# Designing a minibinder for a SpoIIAA-like protein

The target was a SpoIIAA-like protein from Hymenobacter.

Target sequence: MHSYLHHMADTHPSQFSNSVSTNASNFNFKNTAGGIKTDTRGYVRLTCYQSDPPSVARRELLDQVIAALQLTGWTKVLVDQRRQLPYSEQDEAWILLDWLPRAVTQSGYRHVAILPSSKHLVRLHTYHLQTEARARYRVVSRIFEEGEDAASAWLLT

Starting binder: MKYRKLTPEELEEFKPAAYRMLYEAFKEGEWEEAKALFAYLKSIGMSNEDFLELLERIAEKLQ

Structure prediction before any mutation:
Amino acid sequence: MHSYLHHMADTHPSQFSNSVSTNASNFNFKNTAGGIKTDTRGYVRLTCYQSDPPSVARRELLDQVIAALQLTGWTKVLVDQRRQLPYSEQDEAWILLDWLPRAVTQSGYRHVAILPSSKHLVRLHTYHLQTEARARYRVVSRIFEEGEDAASAWLLT
Amino acid sequence: MKYRKLTPEELEEFKPAAYRMLYEAFKEGEWEEAKALFAYLKSIGMSNEDFLELLERIAEKLQ
Repeated sequence: MHSYLHHMADTHPSQFSNSVSTNASNFNFKNTAGGIKTDTRGYVRLTCYQSDPPSVARRELLDQVIAALQLTGWTKVLVDQRRQLPYSEQDEAWILLDWLPRAVTQSGYRHVAILPSSKHLVRLHTYHLQTEARARYRVVSRIFEEGEDAASAWLLT
Repeated sequence: MKYRKLTPEELEEFKPAAYRMLYEAFKEGEWEEAKALFAYLKSIGMSNEDFLELLERIAEKLQ
């Protein structure tokens, strides 16, 4: 389902998201969990920081990925997890059961390149998300041990 | 919220990643991470038979 009815009304009420840019060419958000920027080549870049943020911050960060995709109309995301530390089972369950369905149904979340964490549990969580996203929603994703240049090149094909 | 258990086909695709992450944790002496990996793999549907196979491969590879 594509939610063209959701693109402006659902994701940036001015009362709740004053710290986030709503300009498509200049979308920029960050908090203690990470940062989001638009890349002029046509993909959203999510960077996960080396921190142990509260669940609220992580969930807000991921909701802003949806907002960025809605605002740009893009389908491509580069996820930089290289510095990401393990997060709770509750947060992983939320990502799989709540965030992922919304990312697919409320935005164009479709093509994902991932720079993997050095933490084995984070890598397994990412493999789990990759498996669910492909099986249930046909999201195409790849993990790039080779680095950012390979990931970006893949996204742009 | 609870994890969805993987189907047998999905588990077979997942096993190479599971093996590699467990092997690396053991090789590096990351015992707390290894324990967390075991708990996680069980929660998504990995059977005792799968664990025995993985552990045997890891033990053989380490020595």

Every structure and binding outcome described here was predicted by computation, and none was measured.

## Y3H

The Y3H mutant was predicted to bind about as well as the starting design, which remained the reference. Y3, in the binder's N-terminal loop, hydrogen-bonded to target E92 and lay against E92, A93, L96 and H128. The smaller histidine kept the hydrogen bond and the H128 contact, which apparently sufficed to match tyrosine.

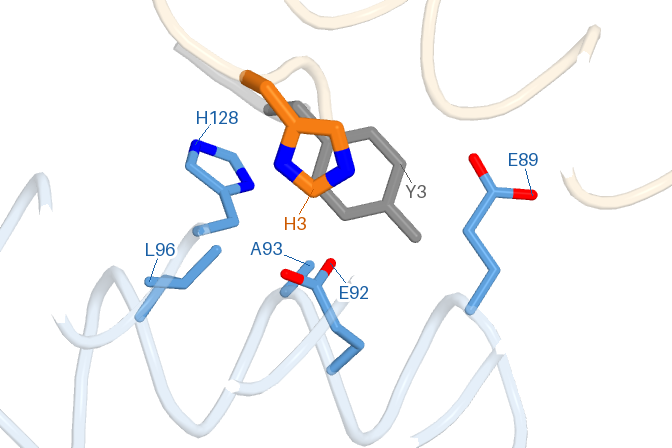
Y3H beside target E89, E92, A93, L96 and H128, with the old side chain in gray, the new one in orange and target residues in blue. Each close-up shows one of several predicted models, with close polar atoms joined by dashes; the text follows the consensus of the predictions, so the two can differ.

## E33K

E33K was flagged for a large predicted loss of affinity. E33, in the binder's second helix, hydrogen-bonded to target H120 and to the backbone of H120 and L121, at the start of a target helix. A carboxylate suits the exposed backbone NH groups at such a site, whereas lysine cannot accept their hydrogen bonds. The mutant could not be placed reliably on the target, so this explanation rested on the old contacts alone.

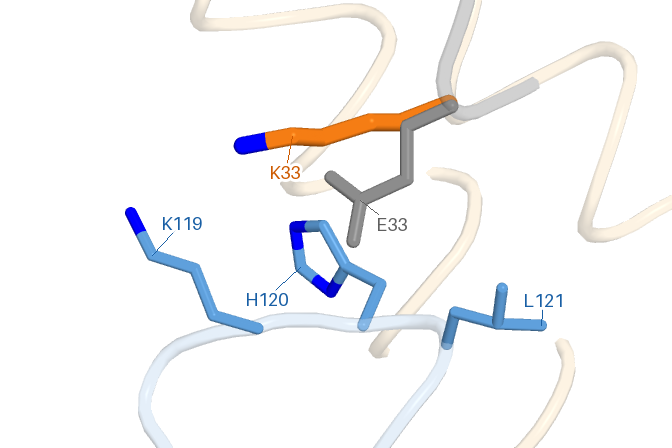
E33K with target K119, H120 and L121.

## I44F

Grafting I44F onto the reference left its predicted grip essentially unchanged. Isoleucine at this position in the second helix rested against target H128, and so did phenylalanine. The larger ring found no additional partner.

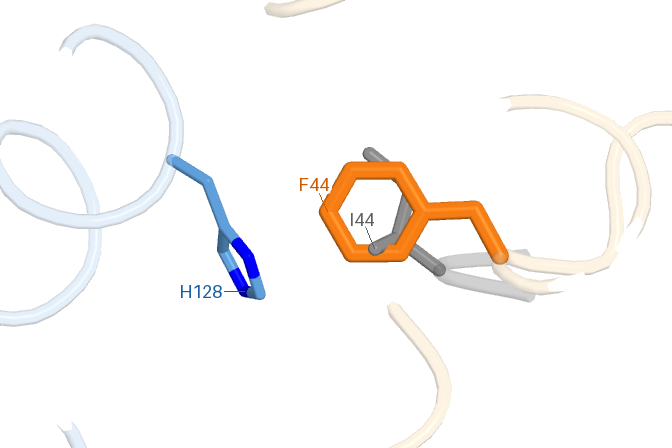
I44F next to target H128.

## F14V

The verdict on F14V was detrimental to predicted binding. F14, in the binder's first helix, nestled against target L124 and Y127, whereas valine only grazed L124 and T131. The short, branched side chain probably lacked the reach to cover this hydrophobic patch.

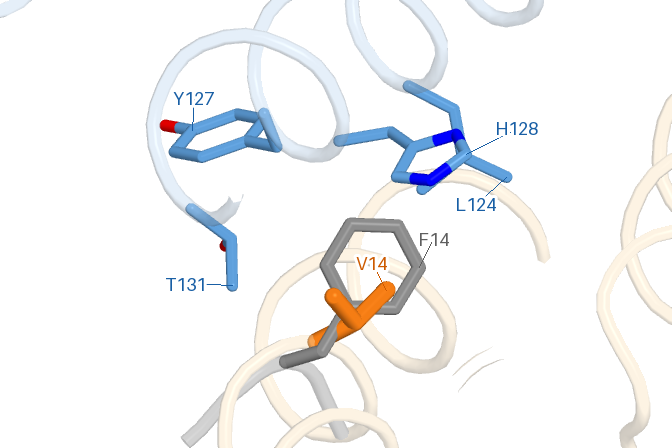
F14V among target L124, Y127, H128 and T131.

## A36L

A36L registered as probably neutral for predicted affinity. Alanine in the second helix only brushed target L121, and leucine made fuller contact with it. Elsewhere, binder M21 reached target Y127, while binder E33 lost its hydrogen bond to the side chain of target H120. The added hydrophobic contact brought no net benefit, and alanine was retained.

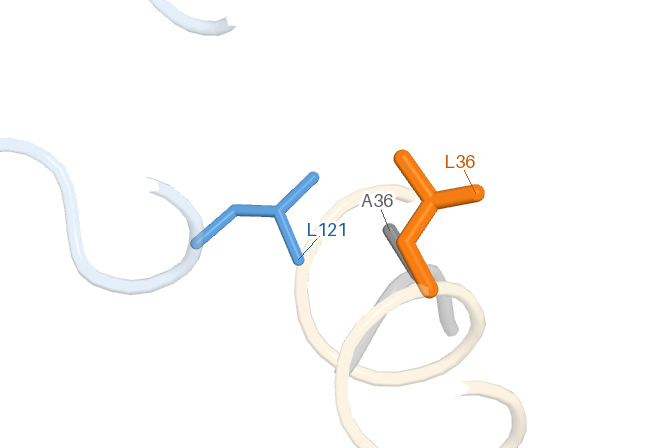
A36L beside target L121.

## Y3W

Introducing Y3W greatly strengthened the modelled grip, and this mutant became the reference. Tryptophan kept tyrosine's contacts with target E92, A93, L96 and H128, added one with E89, and donated its hydrogen bond to E89 instead of E92. Binder M1 also reached target E89, binder L6 met target T131, and binder M21 met target Y127. The broad indole, with its NH donor, plausibly seated the loop better on this partly acidic, partly nonpolar surface.

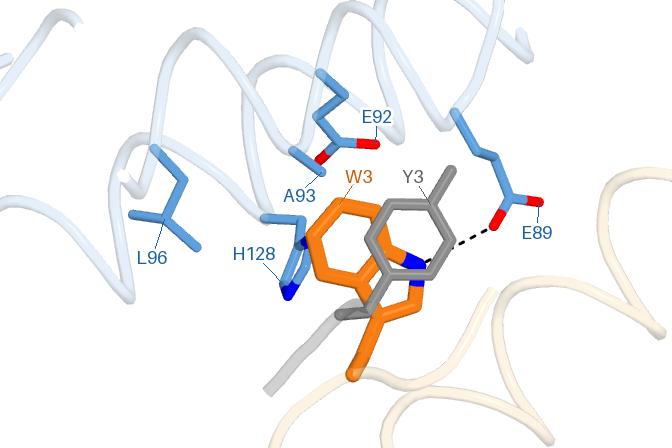
Y3W with target E89, E92, A93, L96 and H128.

## L6E

L6E was predicted to be strongly detrimental. L6, in the N-terminal loop, had leaned on target T131, but glutamate found no stable partner. Binder W3 lost its hydrogen bond to target E89, and binder E10 came close to the like-charged target E132. Replacing a hydrophobic side chain with an acid may have unseated the loop.

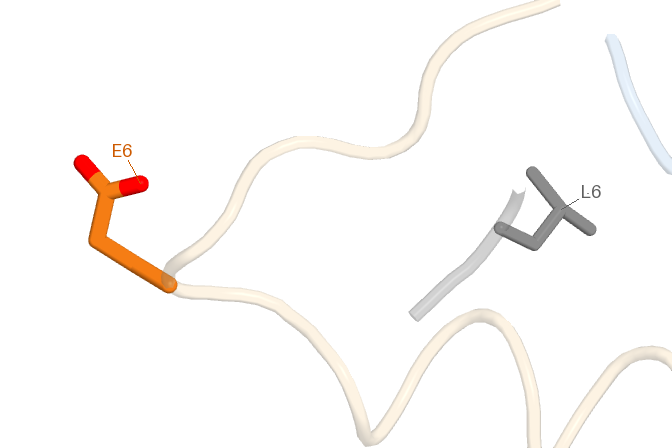
L6E, with the old binder overlaid on the new pose and no target residue near enough to be drawn.

## R4Q

R4Q drew a flag for lower predicted affinity. In the same loop, R4 formed a salt bridge with target E132, although it also lay near the positive R136. Neutral glutamine made no lasting contact, and binder L6 shifted from target T131 to H128. The salt bridge seemed to be worth more than any relief from repulsion.

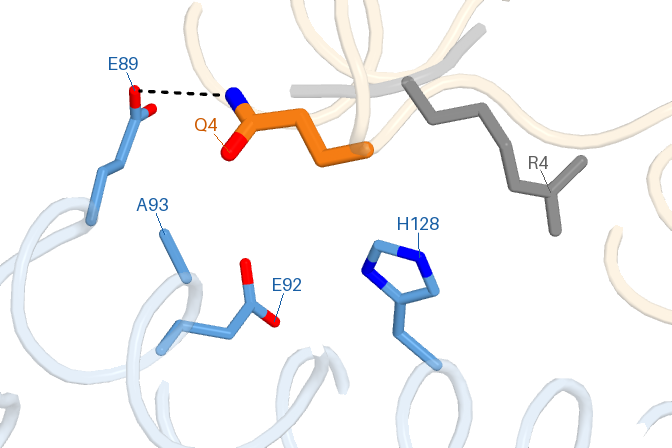
R4Q, with the old binder overlaid on the new pose and target E89, E92, A93 and H128 drawn.

## M21N

Placing M21N in the reference sharply loosened its predicted hold. M21, in the first helix, stretched across target H120, R123, L124 and Y127. Asparagine gained a hydrogen bond to H120 and still touched R123 and L124, but no longer reached Y127. A short polar amide was probably a poor replacement for a long nonpolar chain on this surface.

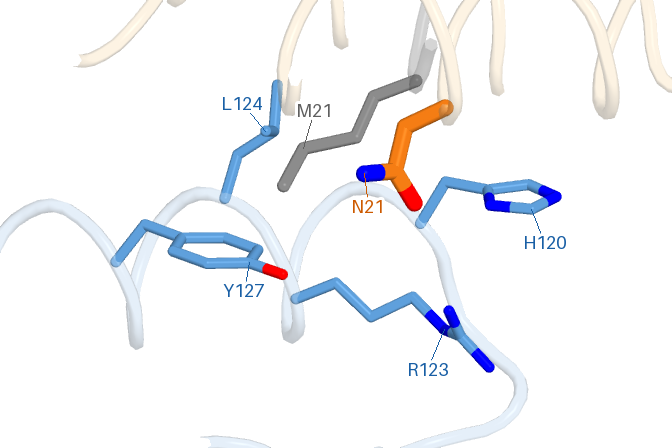
M21N among target H120, R123, L124 and Y127.

## M21F

M21F was judged highly detrimental to modelled binding. Phenylalanine touched the same target residues as methionine, and binder E24 and E33 gained hydrogen bonds to target H120, although the N-terminal loop lost contacts with target E89 and T131. The local contacts did not explain the loss. Taken with M21N, the result suggested that the site needed methionine's flexible shape as well as its hydrophobicity.

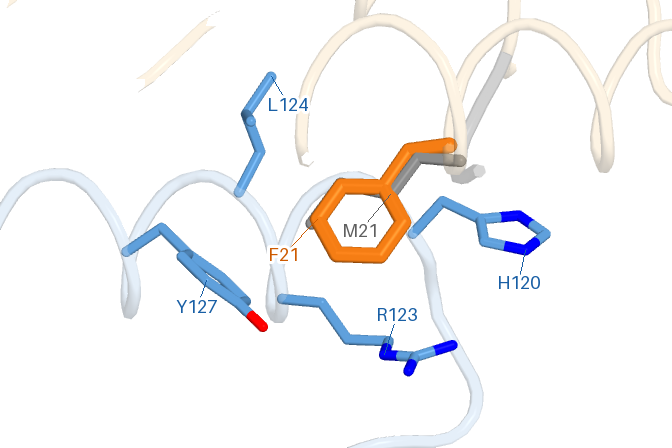
M21F among target H120, R123, L124 and Y127.

## Y40W

Y40W signalled a steep fall in predicted affinity. Y40, in the second helix, touched target E89, E92, L124, H125 and H128, and hydrogen-bonded to E92 and H128. Tryptophan lost the hydrogen bonds and kept contact only with L124, H125 and H128. Either the missing hydroxyl or the added bulk could have been responsible, and this mutant alone could not separate them.

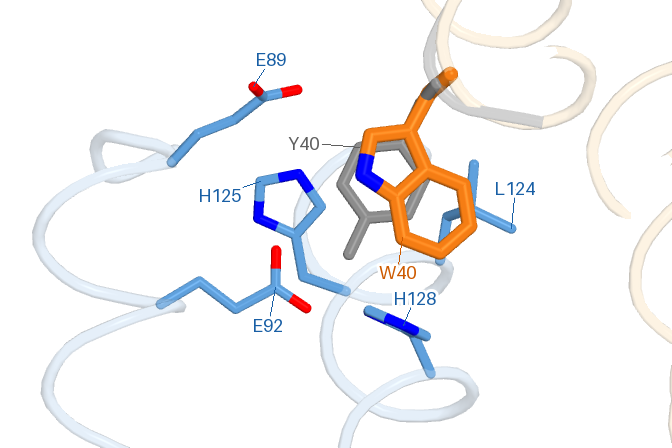
Y40W with target E89, E92, L124, H125 and H128.

## L6I

With L6I, the reference's computed grip weakened. Isoleucine gave up leucine's contact with target T131 and only skimmed H128, while binder M1 lost touch with target E89 and A93. Since the two side chains are equal in size and similarly nonpolar, the position of the branch probably mattered to how the loop lay.

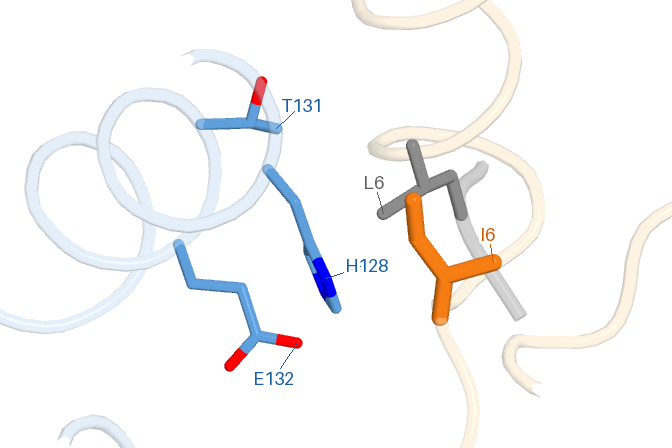
L6I near target H128, T131 and E132.

## Y40V

Y40V proved inconsequential for predicted binding. Valine touched only target L124 and made none of tyrosine's hydrogen bonds. The loop adjusted, with binder W3 reaching target L124 and the backbone of binder M1 hydrogen-bonding to target E92. The hydroxyl thus appeared dispensable, making bulk the likelier problem in Y40W. W3 also lost its hydrogen bond to target E89 here at no net cost, so that change was weak evidence for explaining other mutants.

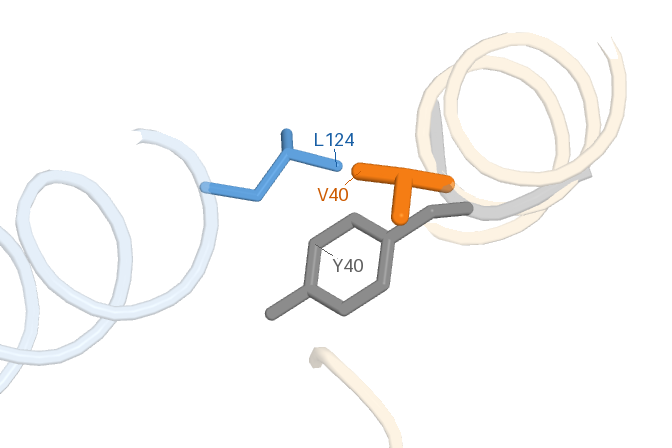
Y40V beside target L124, with the old binder overlaid on the new pose.

## F14H

F14H was marked as a major loss of predicted affinity. In the reference, F14 contacted target L124, Y127 and H128, but histidine retained only Y127. Its ring is smaller and more polar, and probably suited the leucine surface poorly. Together with F14V, this pointed to a need for both size and hydrophobicity.

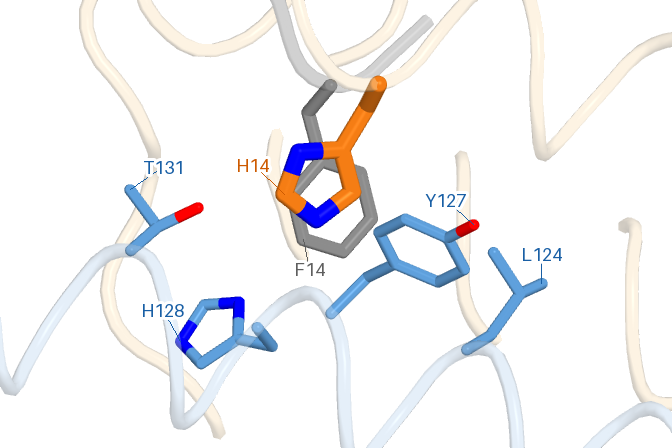
F14H among target L124, Y127, H128 and T131.

## L41F

Adding L41F to the reference severely weakened its expected grip. L41, in the second helix, sat against target L124, which binder F14, M21 and L37 also touched. A rigid ring may have overcrowded this cluster or disturbed the binder's own helices, but the mutant yielded no dependable bound structure in which to check.

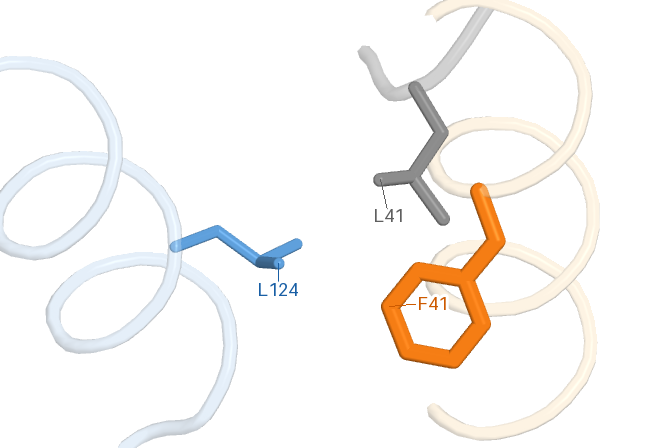
L41F next to target L124.

## Y40N

The Y40N mutant was assessed as neutral for predicted binding. Like valine, asparagine contacted only target L124, and binder W3 again reached that leucine, this time also hydrogen-bonding to target E92. Small side chains, whether polar or nonpolar, were therefore tolerated, perhaps because W3 could compensate. The reference kept tyrosine.

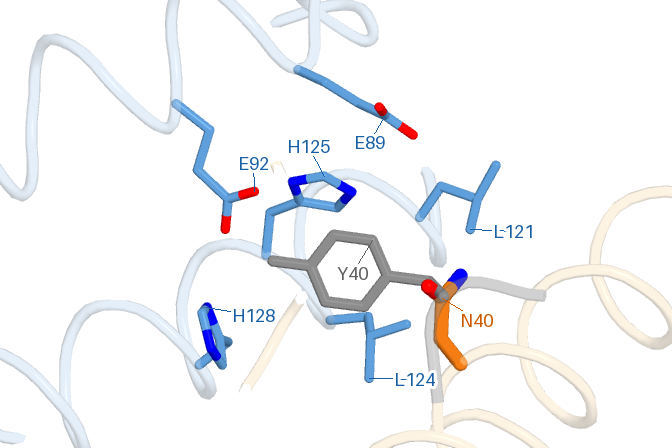
Y40N with target E89, E92, L121, L124, H125 and H128.

## W3R

W3R was flagged for a gain in predicted affinity and became the new reference. Arginine traded tryptophan's broad surface contact for salt bridges with target E89 and E92. Farther along the binder, E24 gained a salt bridge with target R123, and E28 a hydrogen bond to target H120. A long, positively charged side chain appeared to complement the neighbouring glutamates better than the indole had.

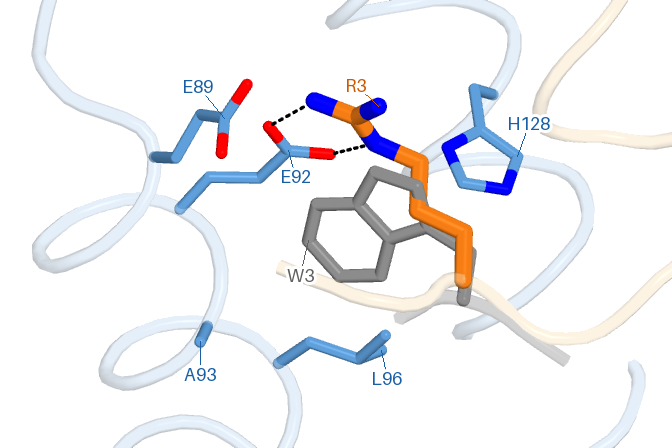
W3R with target E89, E92, A93, L96 and H128.

## R3A

Substituting R3A into the new reference greatly loosened its predicted hold. Alanine could form no salt bridges with target E89 and E92, and made only glancing contact with A93. Binder E24 also lost its salt bridge with target R123, and binder M21 its contact with target L124. Every other side chain tried at position 3 could reach and bond to a target glutamate, which suggested that this link helped to position the whole binder.

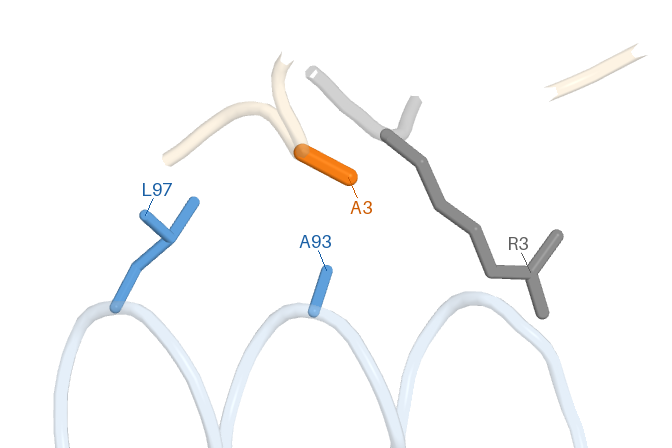
R3A near target A93 and L97, with the old binder overlaid on the new pose.

## Y40L

Y40L was predicted to be beneficial and was carried forward alongside R3. Leucine rested against target L124 and H125, giving up tyrosine's hydrogen bonds to E92 and H128, while binder R3 gained contact with target H128. A medium-sized nonpolar side chain may have filled the site while leaving room for arginine. Valine and asparagine had been tested alongside W3, however, so they were not directly comparable with leucine.

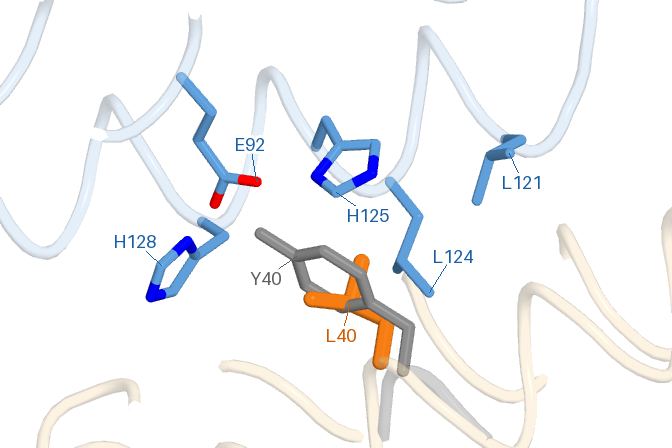
Y40L with target E92, L121, L124, H125 and H128.

## The resulting design

The best design was Y3R/Y40L, reached through Y3W, W3R and Y40L. It was predicted to bind far better than the starting design, and its interface was modelled with confidence.

Final binder: MKRRKLTPEELEEFKPAAYRMLYEAFKEGEWEEAKALFALLKSIGMSNEDFLELLERIAEKLQ

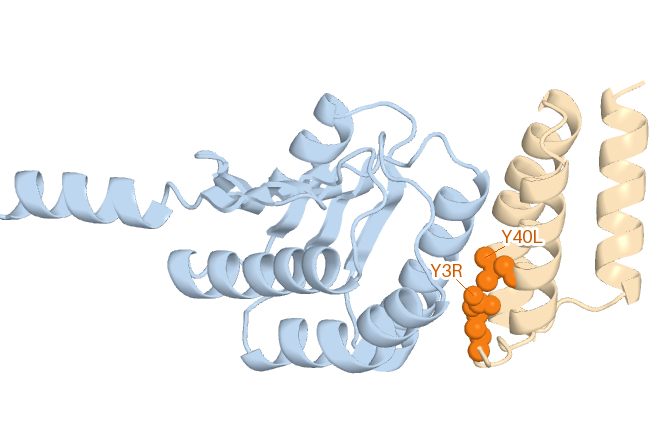
The final complex, with the target in pale blue, the binder in pale orange and the side chains that differ from the start as orange spheres.

## What the target wanted from a binder

The predictions favored a closely fitted hydrophobic cluster around target L124, extending to L121 and Y127. On the binder, this meant a large nonpolar ring at position 14, flexible methionine at 21, and leucine at 40 and 41. L37 belonged to the same cluster but was never varied. Position 40 also tolerated small residues, while extra bulk at 36 and 44 brought no advantage.

Around this cluster, the predictions favored complementary charges. Arginine did best at binder position 3, facing target E89 and E92, with tryptophan next. Binder R4 paired with target E132, and binder E33 met the backbone of target H120 and L121. Leucine at binder position 6, against target T131, appeared to help seat the loop.

The substitutions to avoid, by these predictions, were charge reversal at binder position 33, loss of the charge at 4, truncation at 3, and an acid or a β-branched residue at 6. Smaller or more polar residues at 14 and 21 were also disfavored, as were phenylalanine at 21 or 41 and tryptophan at 40.